Mutating a nanobody against a Streptomyces peptidase inhibitor family I36 protein

The target, a peptidase inhibitor family I36 protein from Streptomyces, has the sequence: MRSAYSWAVAAASIAATALTAAPAAPAESAARSFERCPAGHFCLFDGYDGSGLMASFRQGSPNLAGQSMDNRASSLAHNVPDTVWCVYEGRNYTGDYFRVYPGAAGPLSELDNAISSVRRGECSP

The starting binder, a nanobody of 119 residues, has the sequence: QLQLVESGGGLVQAGGSLRLSCTASGRTHRMGWFRQGPGKEREFVALINGDSGDTWYADSVKGRFTISRDNAKNTLYLQMNSLKSEDTAVYYCAAQVNRYAVGDQDFYWGKGTRVTVSS

Modelled complex:
Amino acid sequence: MRSAYSWAVAAASIAATALTAAPAAPAESAARSFERCPAGHFCLFDGYDGSGLMASFRQGSPNLAGQSMDNRASSLAHNVPDTVWCVYEGRNYTGDYFRVYPGAAGPLSELDNAISSVRRGECSP
Amino acid sequence: QLQLVESGGGLVQAGGSLRLSCTASGRTHRMGWFRQGPGKEREFVALINGDSGDTWYADSVKGRFTISRDNAKNTLYLQMNSLKSEDTAVYYCAAQVNRYAVGDQDFYWGKGTRVTVSS
Repeated sequence: MRSAYSWAVAAASIAATALTAAPAAPAESAARSFERCPAGHFCLFDGYDGSGLMASFRQGSPNLAGQSMDNRASSLAHNVPDTVWCVYEGRNYTGDYFRVYPGAAGPLSELDNAISSVRRGECSP
Repeated sequence: QLQLVESGGGLVQAGGSLRLSCTASGRTHRMGWFRQGPGKEREFVALINGDSGDTWYADSVKGRFTISRDNAKNTLYLQMNSLKSEDTAVYYCAAQVNRYAVGDQDFYWGKGTRVTVSS
């Protein structure tokens, strides 16, 4: 049986609207960019403000090349309730890692352009 | 630097209730509660967004604990009901000042308040 949700979402860049609105408050634009991440999903973004290519996950991915996101993510959003997620430098949940808690959304301060796998749950060695 | 001061911890019987408070010395965006039980790693309990008021809970406390905050007073609350012995821990208030912070290194931490649930 296939997973109920197996899609990679390539969302159009929100940057297309940056030209003309009354100077959009940077916080409003960034919030809308991260709001592209569906409820119940963990998302990685190509841009630092939730812009650019988005990949979304319910359980994770052992190899982000499958979502065209390997070594490309510069921001994230964690809309999965009640659980930690782990982001890893190496494929197959290896290498350096850090934990991401529910409700987090923002630019990466660690592993910028260096994440190769992500998964739901506690970060095990 | 942002300071977080917890209060309200203590000894309580299983099945009882306790309310924790945390006052922040400055502006915060996301605030939450974490706990560390004997011999365990610090674990997530609950979080609340400053702007939206959205909340998140660990599975182990969902339905029993309620997080809330008073933005005017920079004060965070955790109402803990139906307490169990496994809720025994030091409870830490945590806050992020930058609304776009991610990861566990982006929290400021309080000193913690002890909660002991006796059977």

The site on the target includes the strand residues L76, Y97 to V100 and G103 to P107, with loop residues such as D82, D96, Y101, P102, S109 and E110. It mixes nonpolar, polar and charged groups. Numbering runs sequentially along each chain and follows no antibody scheme. All structures and binding effects are computed predictions, with no experimental measurement behind them.

Each mutant is made from the running best, initially the starting design, and compared with it. A mutation is carried forward only if it improves the prediction.

Mutant 1. The V102Y variant is predicted to bind less strongly. A large aromatic ring replaces a compact side chain in CDR3, the binder's third binding loop. Neither the starting design nor the mutant can be placed reliably on the target, so no contact explains the loss.

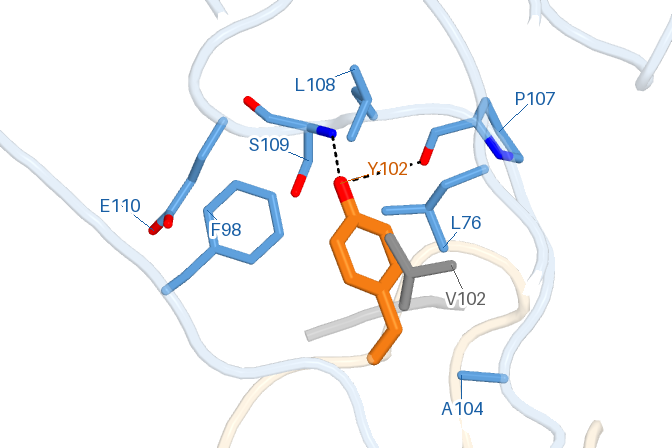
V102Y, with the old side chain gray, the new one orange, and target residues including L76, F98 and L108 blue. In every panel, a dashed line is a polar contact in that particular model; the description keeps to bonds found in a majority of the models.

Mutant 2. With R30Q, the modelled association with the target seems to deteriorate. Glutamine keeps this CDR1 position polar but removes its positive charge. The charge may matter, though the binding geometry is uncertain before and after.

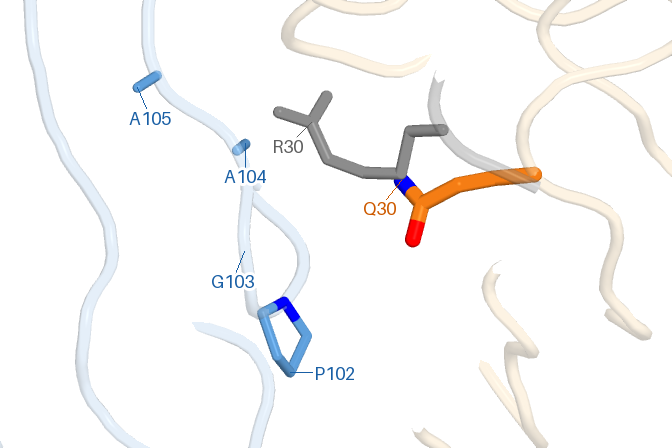
R30Q with target residues P102 to A105.

Mutant 3. W56K, at the end of the binder's CDR2, is predicted to disfavor binding. A broad aromatic surface gives way to a flexible, charged chain. Lost packing is a plausible cause, but neither complex is defined well enough to show it.

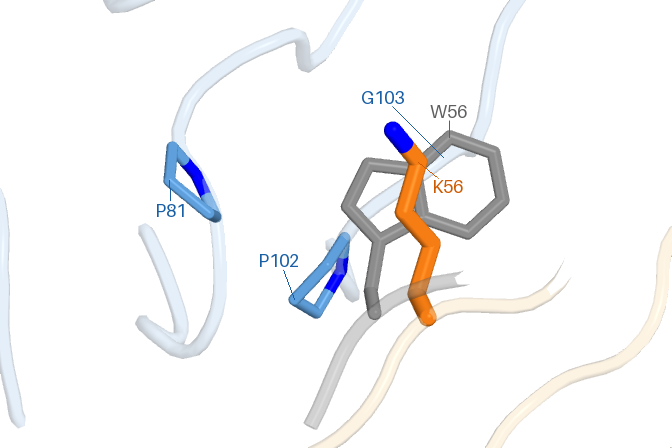
W56K with target residues P81, P102 and G103.

Mutant 4. Following A101I, the target is expected to be bound worse than by the running best. Isoleucine adds branched bulk to CDR3, but without a dependable structure the cause remains open.

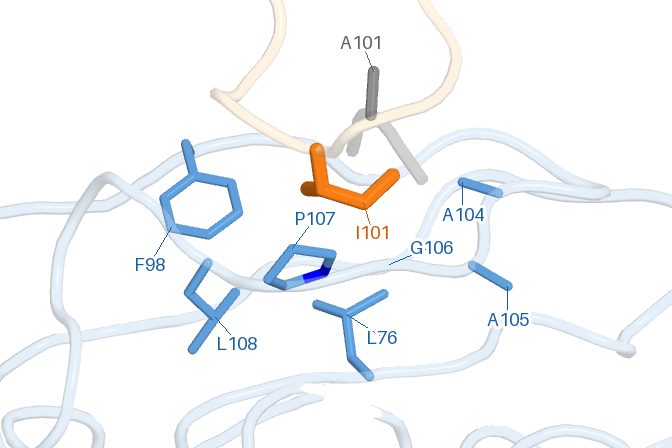
A101I with target residues including L76, F98 and P107.

Mutant 5. In the prediction, D104Y renders the binder less sticky toward the target. A short acid in CDR3 becomes a large neutral ring. Neither version docks convincingly, so the effects of size and charge cannot be separated.

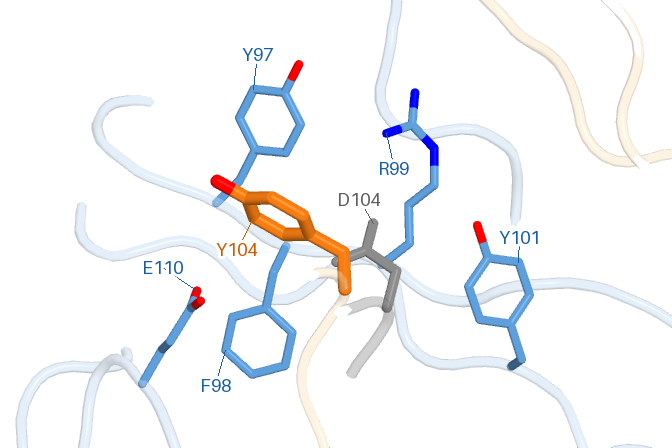
D104Y with target residues including F98, R99 and Y101.

Mutant 6. The R30Y variant is computed to bind less strongly. Like glutamine, tyrosine can form hydrogen bonds but carries no charge. This again suggests a role for the charge, although there are no trustworthy contacts to examine.

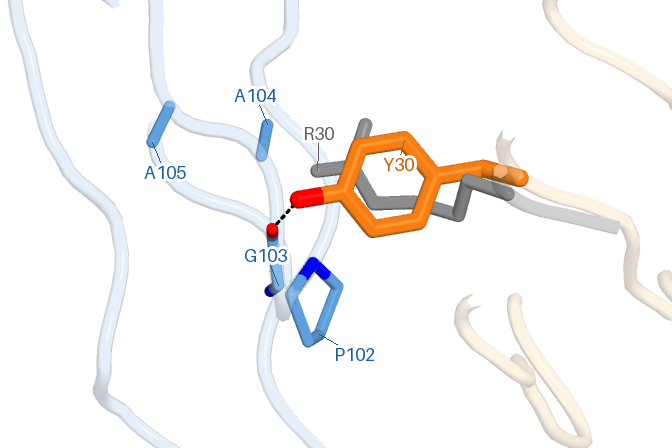
R30Y with target residues P102 to A105.

Mutant 7. With Q105S, the predicted association seems to weaken. Serine keeps this CDR3 position polar but shortens its reach, which may be the cost. The binder's placement remains unresolved.

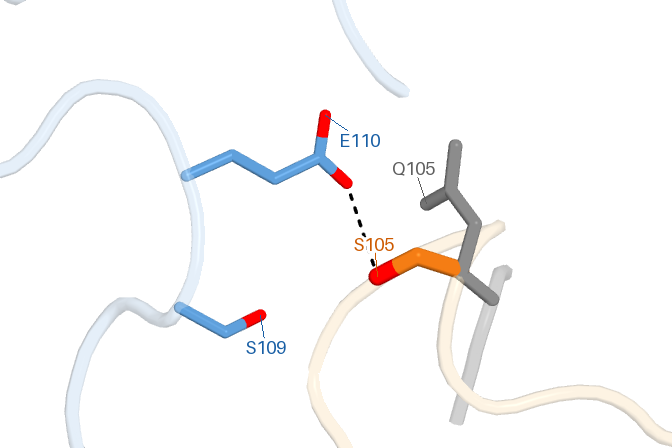
Q105S with target residues S109 and E110.

Mutant 8. R30I within CDR1 disfavors binding in the model. Isoleucine has neither arginine's charge nor its side-chain hydrogen-bond donors. No clear interface emerges, but amide, aromatic and aliphatic replacements have now all fallen short of arginine.

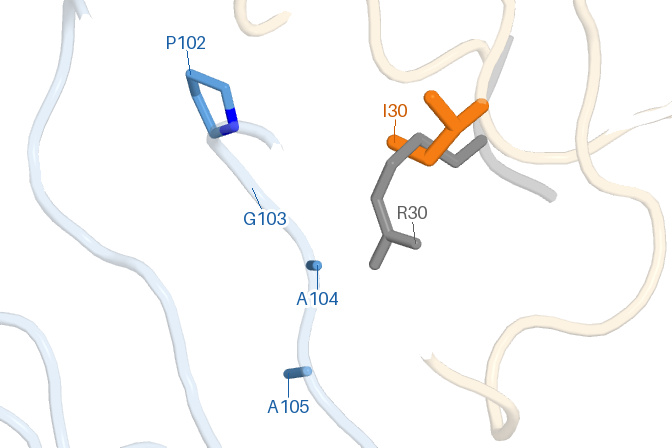
R30I with target residues P102 to A105.

Mutant 9. Following V102A, the target is predicted to be held less well than by the running best. Contacts are again uncertain. Since both alanine and tyrosine lose ground, the position may prefer an intermediate size.

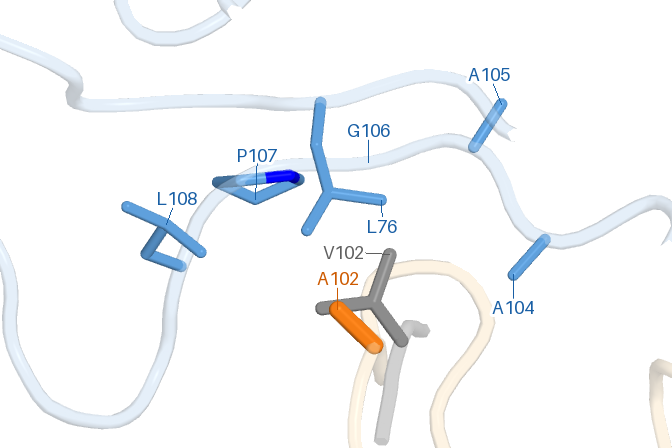
V102A with target residues L76 and A104 to L108.

Mutant 10. D104R leaves the binder about as sticky as before in the prediction, and D104 stays. Neither complex is well defined. Tolerance of a charge reversal suggests that the acid is not decisive in this background.

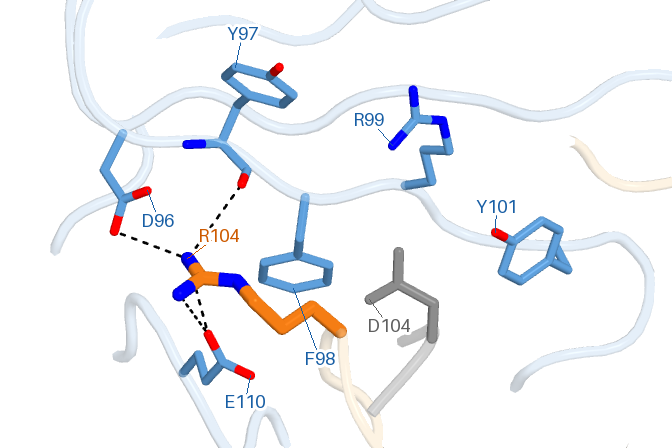
D104R with target residues including D96, R99 and E110.

Mutant 11. The Q105V variant is expected to bind less strongly. Valine, like serine, is shorter than glutamine, which fits a need for reach, though no reliable contacts support the inference. The starting design remains the running best.

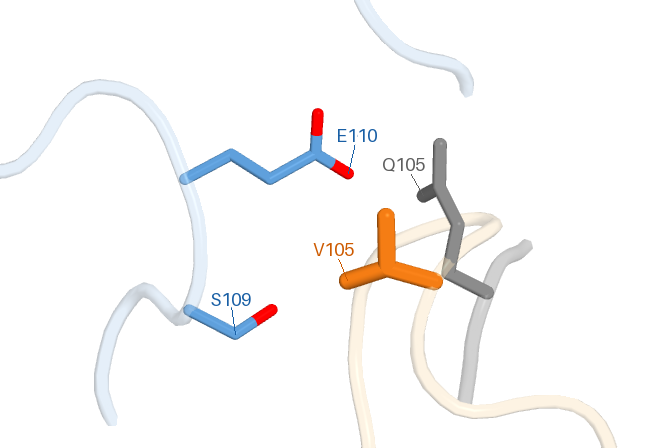
Q105V with target residues S109 and E110.

Mutant 12. With Q105R, the predicted association improves greatly, and this mutant becomes the running best. Where the glutamine version has no settled orientation, the binder now adopts a defined one. R105 forms salt bridges with target D96 and E110, lies against E110, and donates a hydrogen bond to the backbone of target Y97. Its long chain and broad, positive tip probably anchor CDR3 by engaging both acids at once.

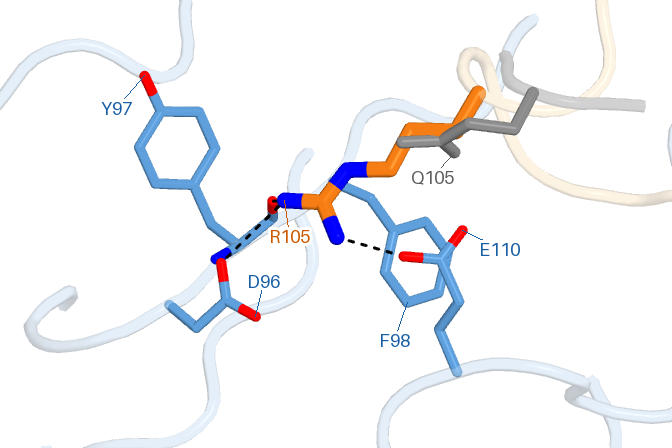
Q105R with target residues D96, Y97, F98 and E110.

Mutant 13. D106P within CDR3 is predicted to disfavor binding severely. Binder D106 lies close to target E110, so removing its charge might relieve repulsion, yet the proline mutant can no longer be placed with confidence. Proline restricts the backbone and lacks an amide hydrogen, so it may distort the loop beside R105.

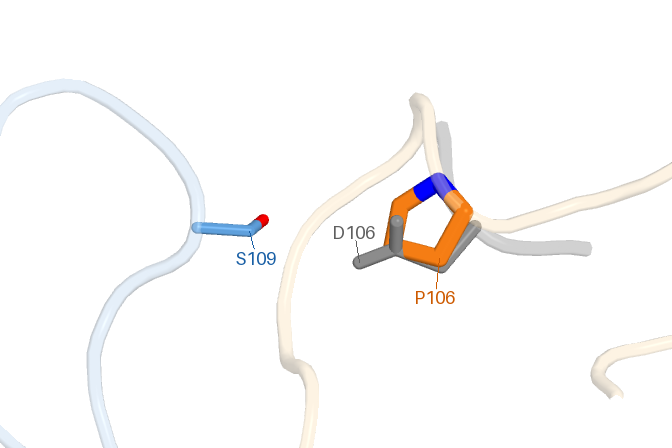
D106P with target residue S109.

Mutant 14. Following V102I, the target is expected to be bound worse than by the running best. Valine rests against target L76, A104, A105 and G106. Isoleucine keeps these contacts and also reaches target F98 and L108, so lost packing does not explain the result. The extra bulk may fit less comfortably.

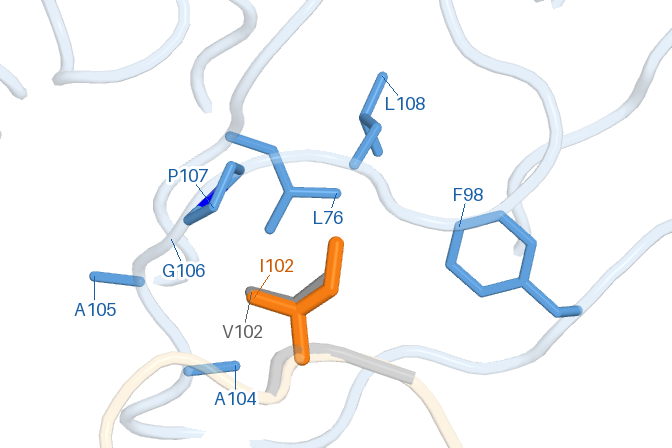
V102I with target residues including L76, F98, A104 and L108.

Mutant 15. In the model, R30K renders the binder stickier, and it joins Q105R in the running best. Lysine keeps arginine's hydrogen bond to the backbone of target P102 while giving up contact with target A104. Elsewhere, binder E41 gains a hydrogen bond to target S124, and binder R105 settles against target F98. The slimmer positive group may let the whole binder seat better.

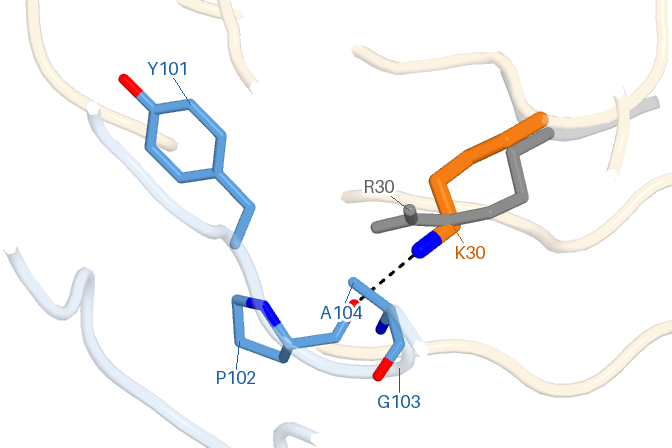
R30K with target residues Y101 to A104.

Mutant 16. The V102E variant is predicted to bind far less strongly. Glutamate leaves valine's nonpolar patch for target F98, L108 and S109, hydrogen bonding to the S109 side chain and the backbone from S109 to L111. Binder Y100 and A101 gain packing, but binder E41 loses its bond to target S124, and binder D104 its backbone pairing with target R99. These losses, and the cost of partly burying a charge, probably outweigh the new contacts.

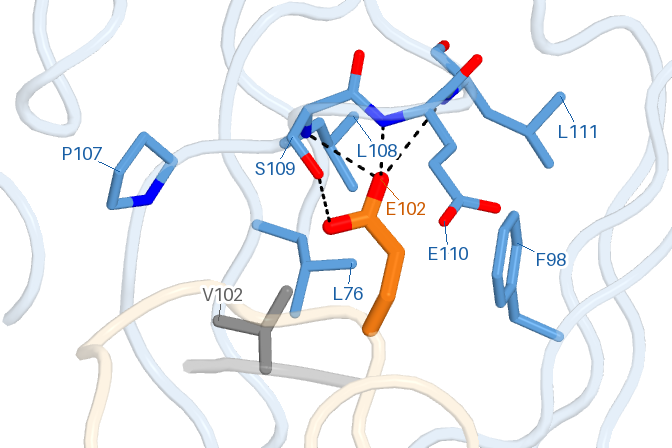
V102E with target residues including F98 and L108 to L111.

Mutant 17. With K30L, the computed association deteriorates sharply. Leucine cannot make lysine's hydrogen bond to target P102 and only grazes that residue. The bond from binder E41 to target S124 also disappears. New contacts, from binder Y100 to target P107 and binder D106 to target S109, apparently do not compensate.

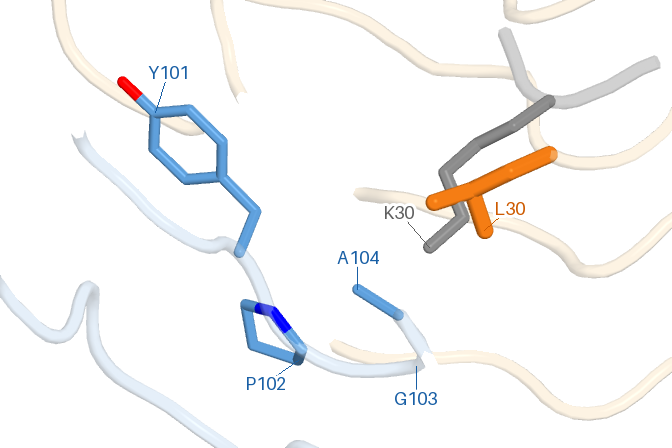
K30L with target residues Y101 to A104.

Mutant 18. R105S within CDR3 is predicted to disfavor binding heavily. Serine lacks the length and charge with which arginine bridges target D96 and E110, and the binder's position becomes uncertain again. This supports the reading of R105 as an anchor.

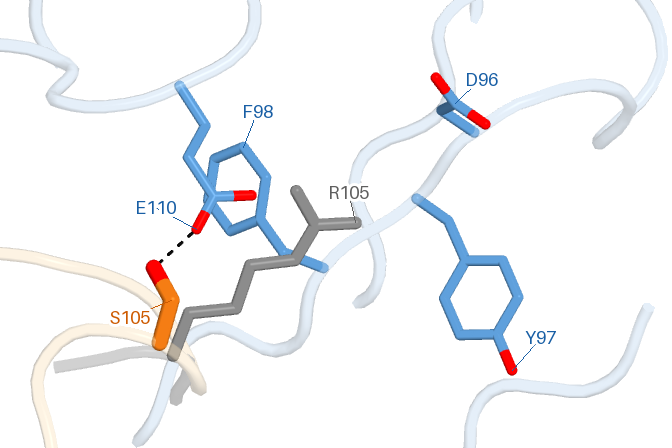
R105S with target residues D96, Y97, F98 and E110.

The best design overall carries R30K and Q105R and is predicted to bind far better than the start, with moderate confidence in its interface. Its sequence is: QLQLVESGGGLVQAGGSLRLSCTASGRTHKMGWFRQGPGKEREFVALINGDSGDTWYADSVKGRFTISRDNAKNTLYLQMNSLKSEDTAVYYCAAQVNRYAVGDRDFYWGKGTRVTVSS

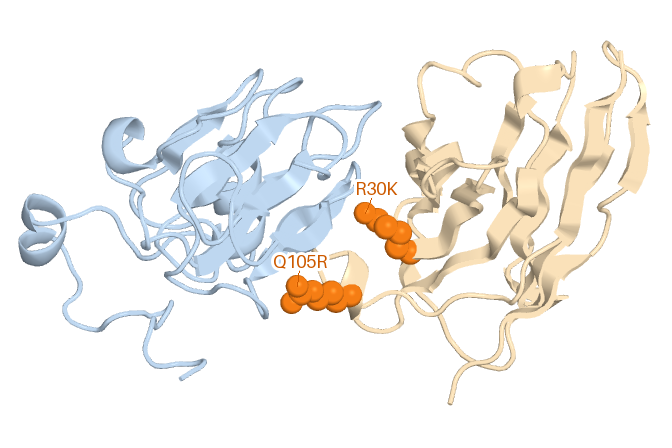
The final complex, with the target pale blue, the binder pale orange, and the R30K and Q105R side chains as orange spheres.

Against this target, the predictions chiefly favor arginine at binder position 105, spanning target D96 and E110. At position 30 they favor a positive hydrogen-bond donor for the backbone of target P102, with lysine ahead of arginine. At position 102 they favor a compact nonpolar side chain against target L76 and A104 to G106, with valine ahead of every replacement tried.

Binder D104 meets target R99 through backbone pairing and a salt bridge, although the need for its charge is unproven. Binder W56 covers target P81, P102 and G103, where its ring is preferred to lysine. Among positions not varied, binder F34, F44, L47 and F107 gather around target Y101, while binder E41 and K62 form salt bridges with target R99 and D82, respectively.

In the binder, the predictions argue against short or neutral side chains at 105, uncharged ones at 30, a change of size or an acid at 102, isoleucine at 101, tyrosine at 104 and proline at 106.